User: What surface does this minibinder cover on its target, an AlwI family type II restriction endonuclease from Campylobacter hyointestinalis?

Target: MIYKDFLIEATMIKNKNQQLNAETTSIARHSKELQEKQKIEQRTMLIAPLIHWDVALFFKFCSKEFDSKLVPISIDAFLKLIENSPTLDCFRENYDVLINQLLLKNTDDYIDCINKTKW

Starting binder: RRLLEELRRQPPESRRFQLRALIEGLRLAARRSGGGGFSVSISDPSLFNFSEAERRQIARFSEALAASLS

Folding the sequences together gives this model.
Amino acid sequence: MIYKDFLIEATMIKNKNQQLNAETTSIARHSKELQEKQKIEQRTMLIAPLIHWDVALFFKFCSKEFDSKLVPISIDAFLKLIENSPTLDCFRENYDVLINQLLLKNTDDYIDCINKTKW
Amino acid sequence: RRLLEELRRQPPESRRFQLRALIEGLRLAARRSGGGGFSVSISDPSLFNFSEAERRQIARFSEALAASLS
């Protein structure tokens, strides 16, 4: 049967240092642990009111370094992702397209995608 | 869907409500699809501090969202 391949963490933390220090490393570690335990590639998403530049850079680095699917997005971007997804399978597909596009972008374009819904 | 448009029009101070409603709808949709594969972690206590009226609205939006995703 279906295993859990999608980890979603939601927070209202807006403060840059709190967002960076409190959420990002623990989420990345949790994603890696689930990926190793379940032996499948884990999809991970952090959702916050706004994703600060430093947090976006950290997640982009972690995604490339660990070859894993880690995406931070704003609430607005999350809503757009859901609006474009008529089924849960579409939601998974749209997430996969999003992270593949994000990993090809420079950091400024990356931030525009996740905060300004330019995708 | 018109409910998603209503949710989008919420003012910035209502972002807490938006996030909780979206997450619960996604969780409910996943449960209805036979397990889904979603693991949702909400450690931020502000996402649990809702009035009874707000909780009823969250349930309404999450139900509509889950139906939309099926």

Expert: It covers an exposed strand edge, target Phe6 to Ala10, and a neighboring hydrophobic patch that includes Ile75, Phe78, Ile82, Leu88 and Phe91. The binder pairs its own strand with that edge and lays its second helix on the patch. Structures and outcomes here are all computed, with each change's effect inferred from how a prediction model rates the interface.

User: What do S39E, F48Y and S68R do? Binder Ser39 pairs with the target strand beside Leu7, Phe48 has no lasting contact, and Ser68 grazes target Pro86.

Expert: Predicted affinity increases, and this mutant becomes the parent. Glu39 keeps the pairing, reaches target Lys4 and hydrogen-bonds to His30, while Arg68 bonds to the backbone of target Glu83. Tyr48 makes no regular contact. The longer polar side chains may help by reaching new partners.

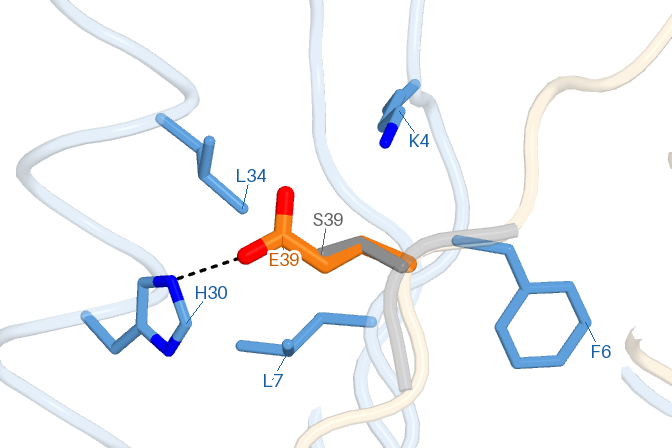
S39E near target Lys4, Leu7 and His30, with the old side chain gray, the new one orange and target residues blue. The close-ups each come from a single predicted structure, whose polar contacts are dashed; the text goes by what most predictions agree on, which may be fewer bonds.

User: And R15I, S41N and L69D? Arg15 touches target Ile75 and forms a salt bridge with Asp76, Ser41 pairs with the strand and bonds to target Glu9, and Leu69 meets target Thr87.

Expert: Predicted affinity is lower than the parent's. Ile15 cannot form the salt bridge, and Asn41 loses the Glu9 bond. Asp69 gains a bond to target Leu88's backbone but brings charge near a hydrophobic patch. Any of these could contribute.

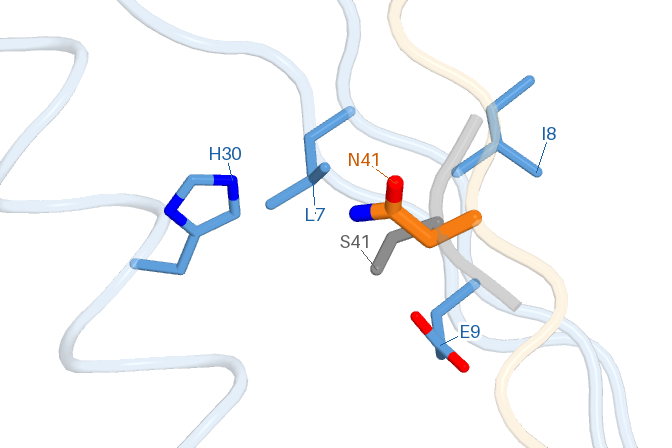
S41N beside target Ile8 and Glu9.

User: What about F38I, I42T and L69M? Phe38 sits among target Phe6, Ile8, Leu88, Phe91 and Arg92, Ile42 brushes target Ala10, and Leu69 touches Thr87.

Expert: Predicted affinity is essentially unchanged, so the parent stays. Ile38 reaches only Phe6 and Ile8, but Thr42 bonds to Ala10's backbone, and Met69 adds packing and a backbone bond with Leu88. Gains and losses may cancel.

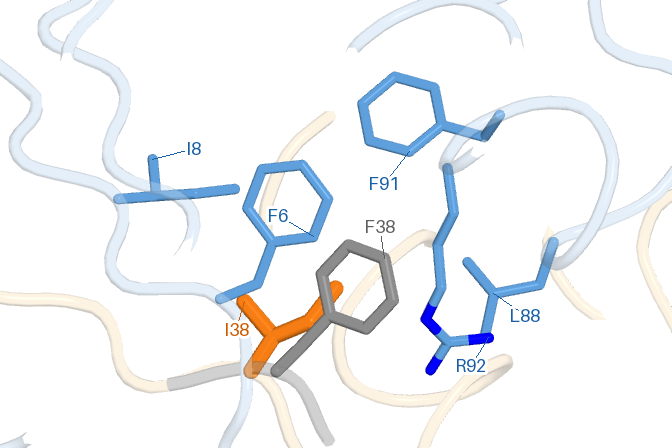
F38I among target Phe6, Ile8, Leu88, Phe91 and Arg92.

User: How do E39W, R68I and L69R fare? Glu39 contacts target Lys4, Leu7 and His30, Arg68 bonds to target Glu83's backbone, and Leu69 touches Thr87.

Expert: They are predicted to diminish binding sharply. The model cannot place this mutant reliably, so there are no contacts to interpret. Replacing the polar side chains gained earlier is one possible cause.

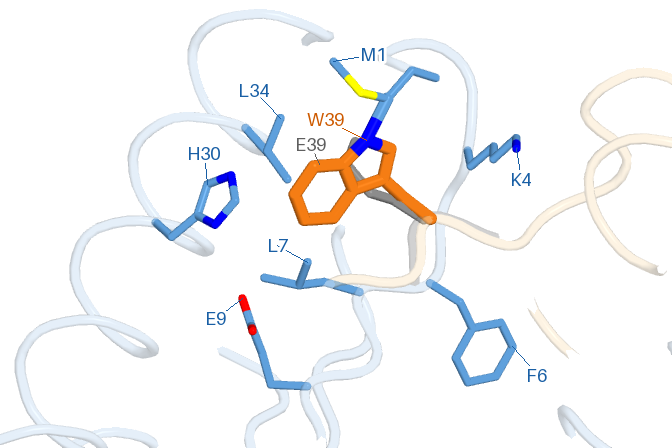
E39W near target Lys4, Leu7 and His30.

User: Consider A29L, V40L and R68Y. Ala29 rests on target Leu88, Val40 skims target Ile8, and Arg68 has its bond to Glu83.

Expert: This mutant is far less likely to bind, by the model. Yet Leu29 still meets Leu88, Leu40 leans on Ile8, and Tyr68 keeps the bond. Binder Leu69 leaves Thr87, but the contacts do not explain so large a drop.

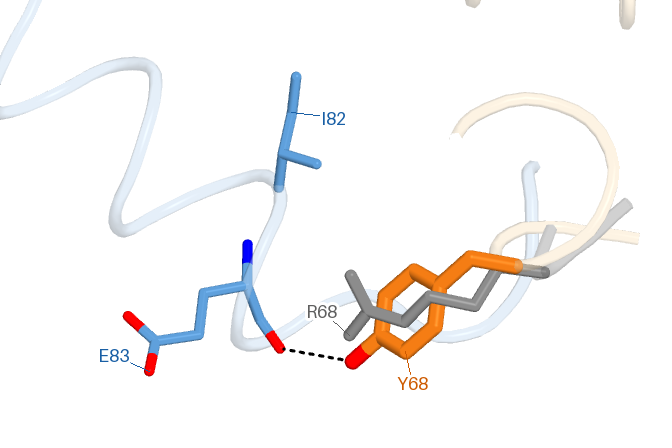
R68Y beside target Ile82 and Glu83.

User: What happens with L22A, V40A and L65A? Leu22 covers target Phe78, Leu79 and Ile82, Val40 skims Ile8, and Leu65 touches Ile82.

Expert: Predicted affinity holds about level, and the parent is kept. Ala22 retains only Phe78, and Ala65 hardly reaches Ile82. Binder Gln18 now meets Leu79 and Leu69 meets Ile82, so neighbors may compensate for the smaller side chains.

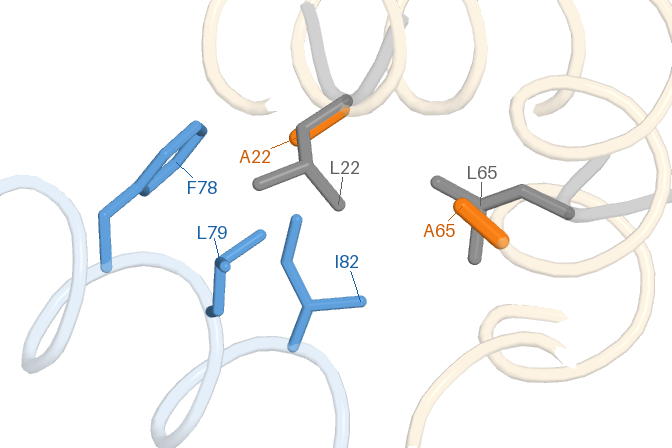
L22A and L65A facing target Phe78, Leu79 and Ile82.

User: And L4M with L65V? Leu4 lies against target Leu79 and Glu83, and Leu65 against Ile82.

Expert: The pair is predicted to boost binding and is carried forward. Met4 makes only glancing contact, while Val65 keeps Ile82. Binder Gln18 gains target Ile75, and Arg68 settles against Ile82 and Glu83. The benefit may come from this repacking.

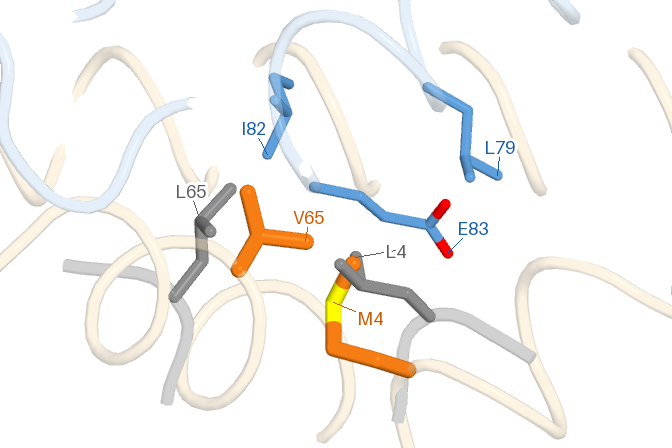
L4M and L65V near target Leu79, Ile82 and Glu83.

User: What of L19M, F38Y and V65L? Leu19 nestles among target Ala10, Met12, Ile47 and Ile75, Phe38 sits between target Phe6 and Phe91, and Val65 touches Ile82.

Expert: Predicted affinity decreases. Met19 adds target Ala48, and Tyr38 bonds to target Leu88's backbone, but the contacts recently gained from Gln18 to Ile75 and Arg68 to Ile82 disappear. The extra bulk may disturb the surrounding fit.

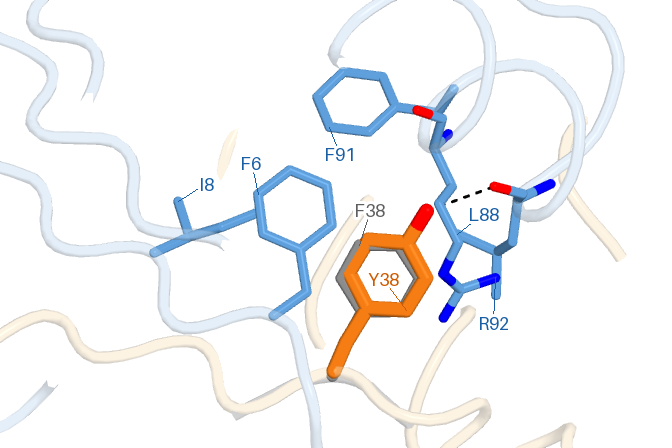
F38Y among target Phe6, Ile8, Leu88, Phe91 and Arg92.

User: How about Q10M, G34M and V40I? Gln10 and Gly34 lie in loops without persistent target contact, and Val40 skims Ile8.

Expert: By the model, this mutant is more likely to bind, and it becomes the parent. Neither methionine engages the target, Ile40 still only skims Ile8, and binder Ser41 loses its Glu9 bond. The contacts leave the gain unexplained, though isoleucine generally suits strands.

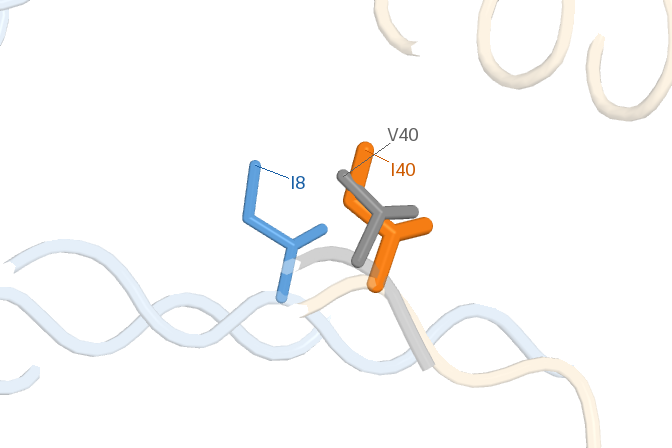
V40I beside target Ile8.

User: What do L22I and L69T do? Leu22 covers Phe78, Leu79 and Ile82. In this parent, Leu69 contacts target Ile82, Ser85, Leu88 and Phe91, with a backbone bond to Leu88.

Expert: Predicted affinity is lower. Thr69 keeps only Ile82, while binder Ile22 and Val65 both lose that residue. A short, polar threonine probably covers this hydrophobic area poorly, though its effect is not isolated.

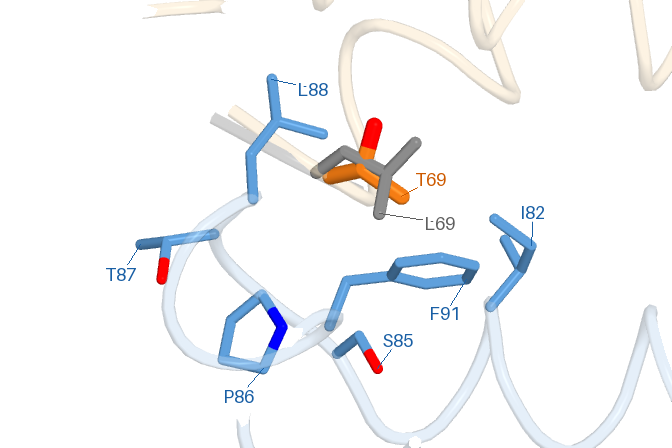
L69T near target Ile82, Ser85, Leu88 and Phe91.

User: And L26W with I42E? Leu26 touches target Phe78, and Ile42 brushes target Glu9 and Ala10.

Expert: These are predicted to diminish binding. Trp26 spreads across the patch from target Phe6 to Phe91, but binder Gly36 and Gly37 lose bonds to target Arg92 and Asp5, and Phe38 loses Ile8. The large ring may crowd the binder strand. Glu42 loses contact, perhaps repelled by Glu9.

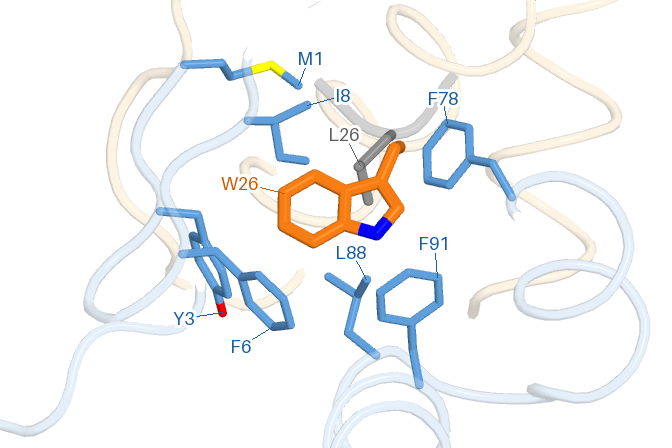
L26W among target Phe6, Ile8, Phe78, Leu88 and Phe91.

User: What about L22P and E39Q? Leu22 covers Phe78, Leu79 and Ile82 from the second helix, and Glu39 pairs with the target strand beside Leu7.

Expert: Predicted affinity decreases steeply, and no dependable arrangement emerges. Since a mutant with alanine at position 22 holds level, proline's tendency to break helices is a likelier cause than lost packing. Gln39 may also contribute.

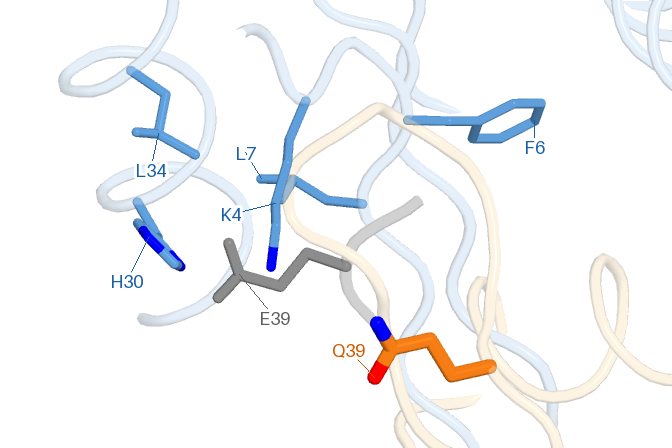
E39Q laid onto the parent's pose, near target Lys4, Leu7 and His30.

User: Take M4Y, I23Y and I40E. Met4 grazes target Ile82 and Glu83, Ile23 lies against Ala10 and Phe78, and Ile40 skims Ile8.

Expert: Predicted affinity is much lower. Tyr4 reaches target Leu79 and Glu83, but Tyr23 trades its partners for Ile8, and Glu40 has no contact. The binder also loses its contacts with target Arg92. Added bulk and charge beside the hydrophobic patch may shift the fit.

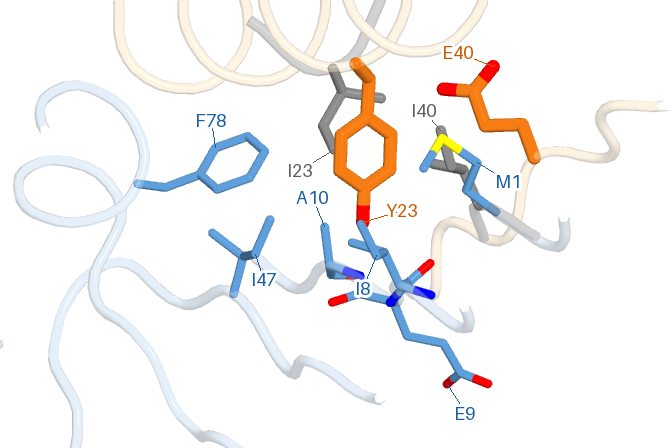
I23Y and I40E near target Ile8, Ala10 and Phe78.

User: How do R8Q, L19K and E39D fare? Arg8 touches target Leu79 and forms a salt bridge with Glu83, Leu19 fills the pocket by Met12 and Ile47, and Glu39 pairs with the strand.

Expert: The mutant is much less likely to bind, by the model, which finds no convincing placement. Lys19 would put charge in a hydrophobic pocket, and Gln8 would forfeit the salt bridge. Both are plausible costs, inseparable here from Asp39.

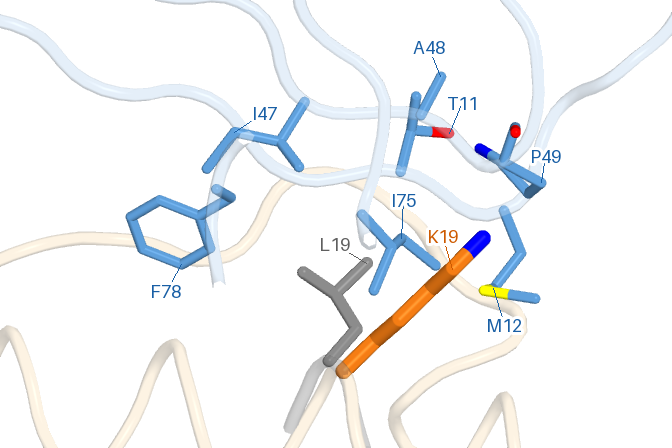
L19K laid onto the parent's pose, near target Met12, Ile47 and Ile75.

User: And R15Q, S33G and S41M? Arg15 contacts target Ile75 and Asp76, Ser33 brushes target Leu88, and Ser41 pairs with Ile8 and Ala10.

Expert: Predicted affinity decreases greatly, leaving the binder's position uncertain. As with Ile15 earlier, the charge facing Asp76 is gone, which may matter. Both mutants also replace Ser41, however, so the causes remain entangled.

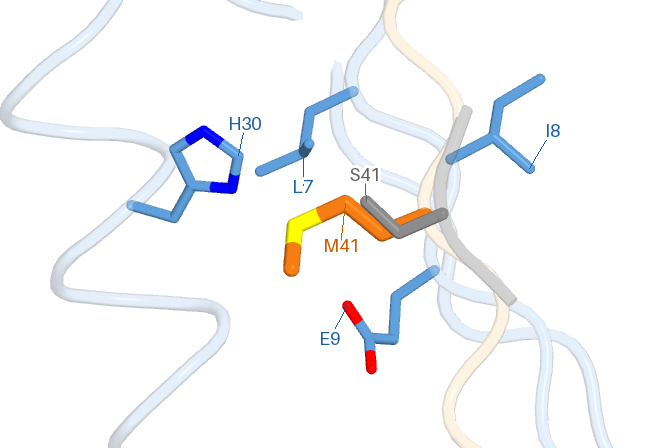
S41M beside target Leu7, Ile8, Glu9 and His30.

User: What do L19F, I23Y and S41N do? Leu19 fills its pocket, Ile23 touches Ala10 and Phe78, and Ser41 pairs with the strand.

Expert: They are predicted to diminish binding. Phe19 adds target Thr11 and Phe78, while Tyr23 loses Phe78. Asn41 bonds to target Glu9, but binder Ser43 stops doing so. The larger side chains seem to displace existing contacts.

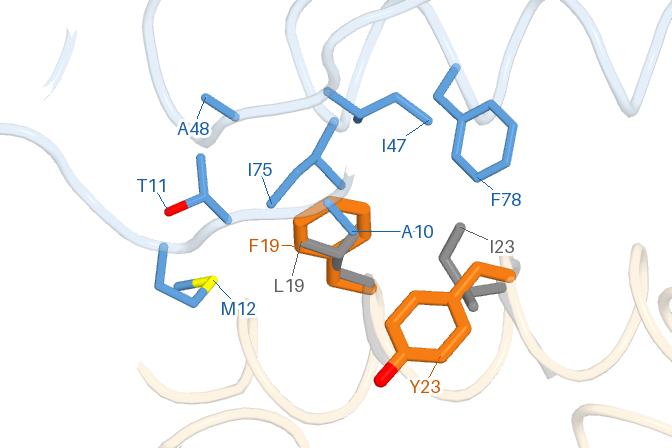
L19F and I23Y near target Ala10, Met12, Ile47 and Phe78.

User: Which design is best overall, and what does this target want?

Expert: The best carries L4M, Q10M, G34M, S39E, V40I, F48Y, L65V and S68R, and its predicted affinity is far higher than the starting binder's.

Final binder: RRLMEELRRMPPESRRFQLRALIEGLRLAARRSMGGGFEISISDPSLYNFSEAERRQIARFSEAVAARLS

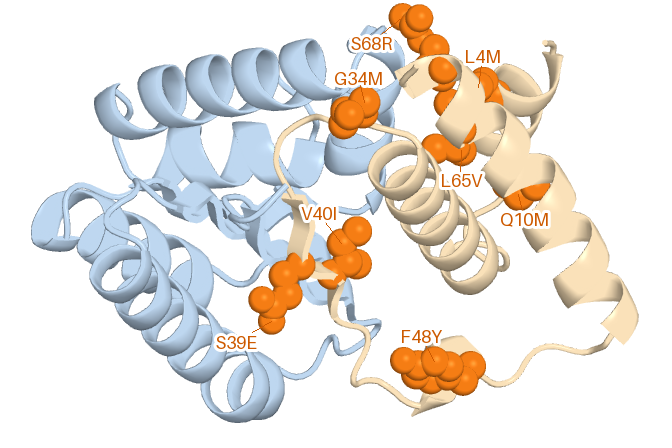
The whole final complex, with the target pale blue, the binder pale orange and side chains that differ from the start as orange spheres.

The predictions favor a binder strand paired with target Phe6 to Ala10, carrying Glu39 and a small Ser41, followed by polar Ser43 and Asp44 against target Glu9 and Thr11. They favor medium aliphatic side chains at binder positions 19, 23 and 26, and hydrophobic ones at 38 and 69 near target Leu88 and Phe91. Positions 22 and 65 can tolerate smaller residues. At the rim, binder Arg8, Arg15 and Arg68 suit the area around target Asp76 and Glu83.

Because the changes come in groups, each preference is tentative. The predictions argue against proline in the second helix, charge in the hydrophobic patch, and bulky rings at positions 19, 23 and 26, even where those rings add contacts.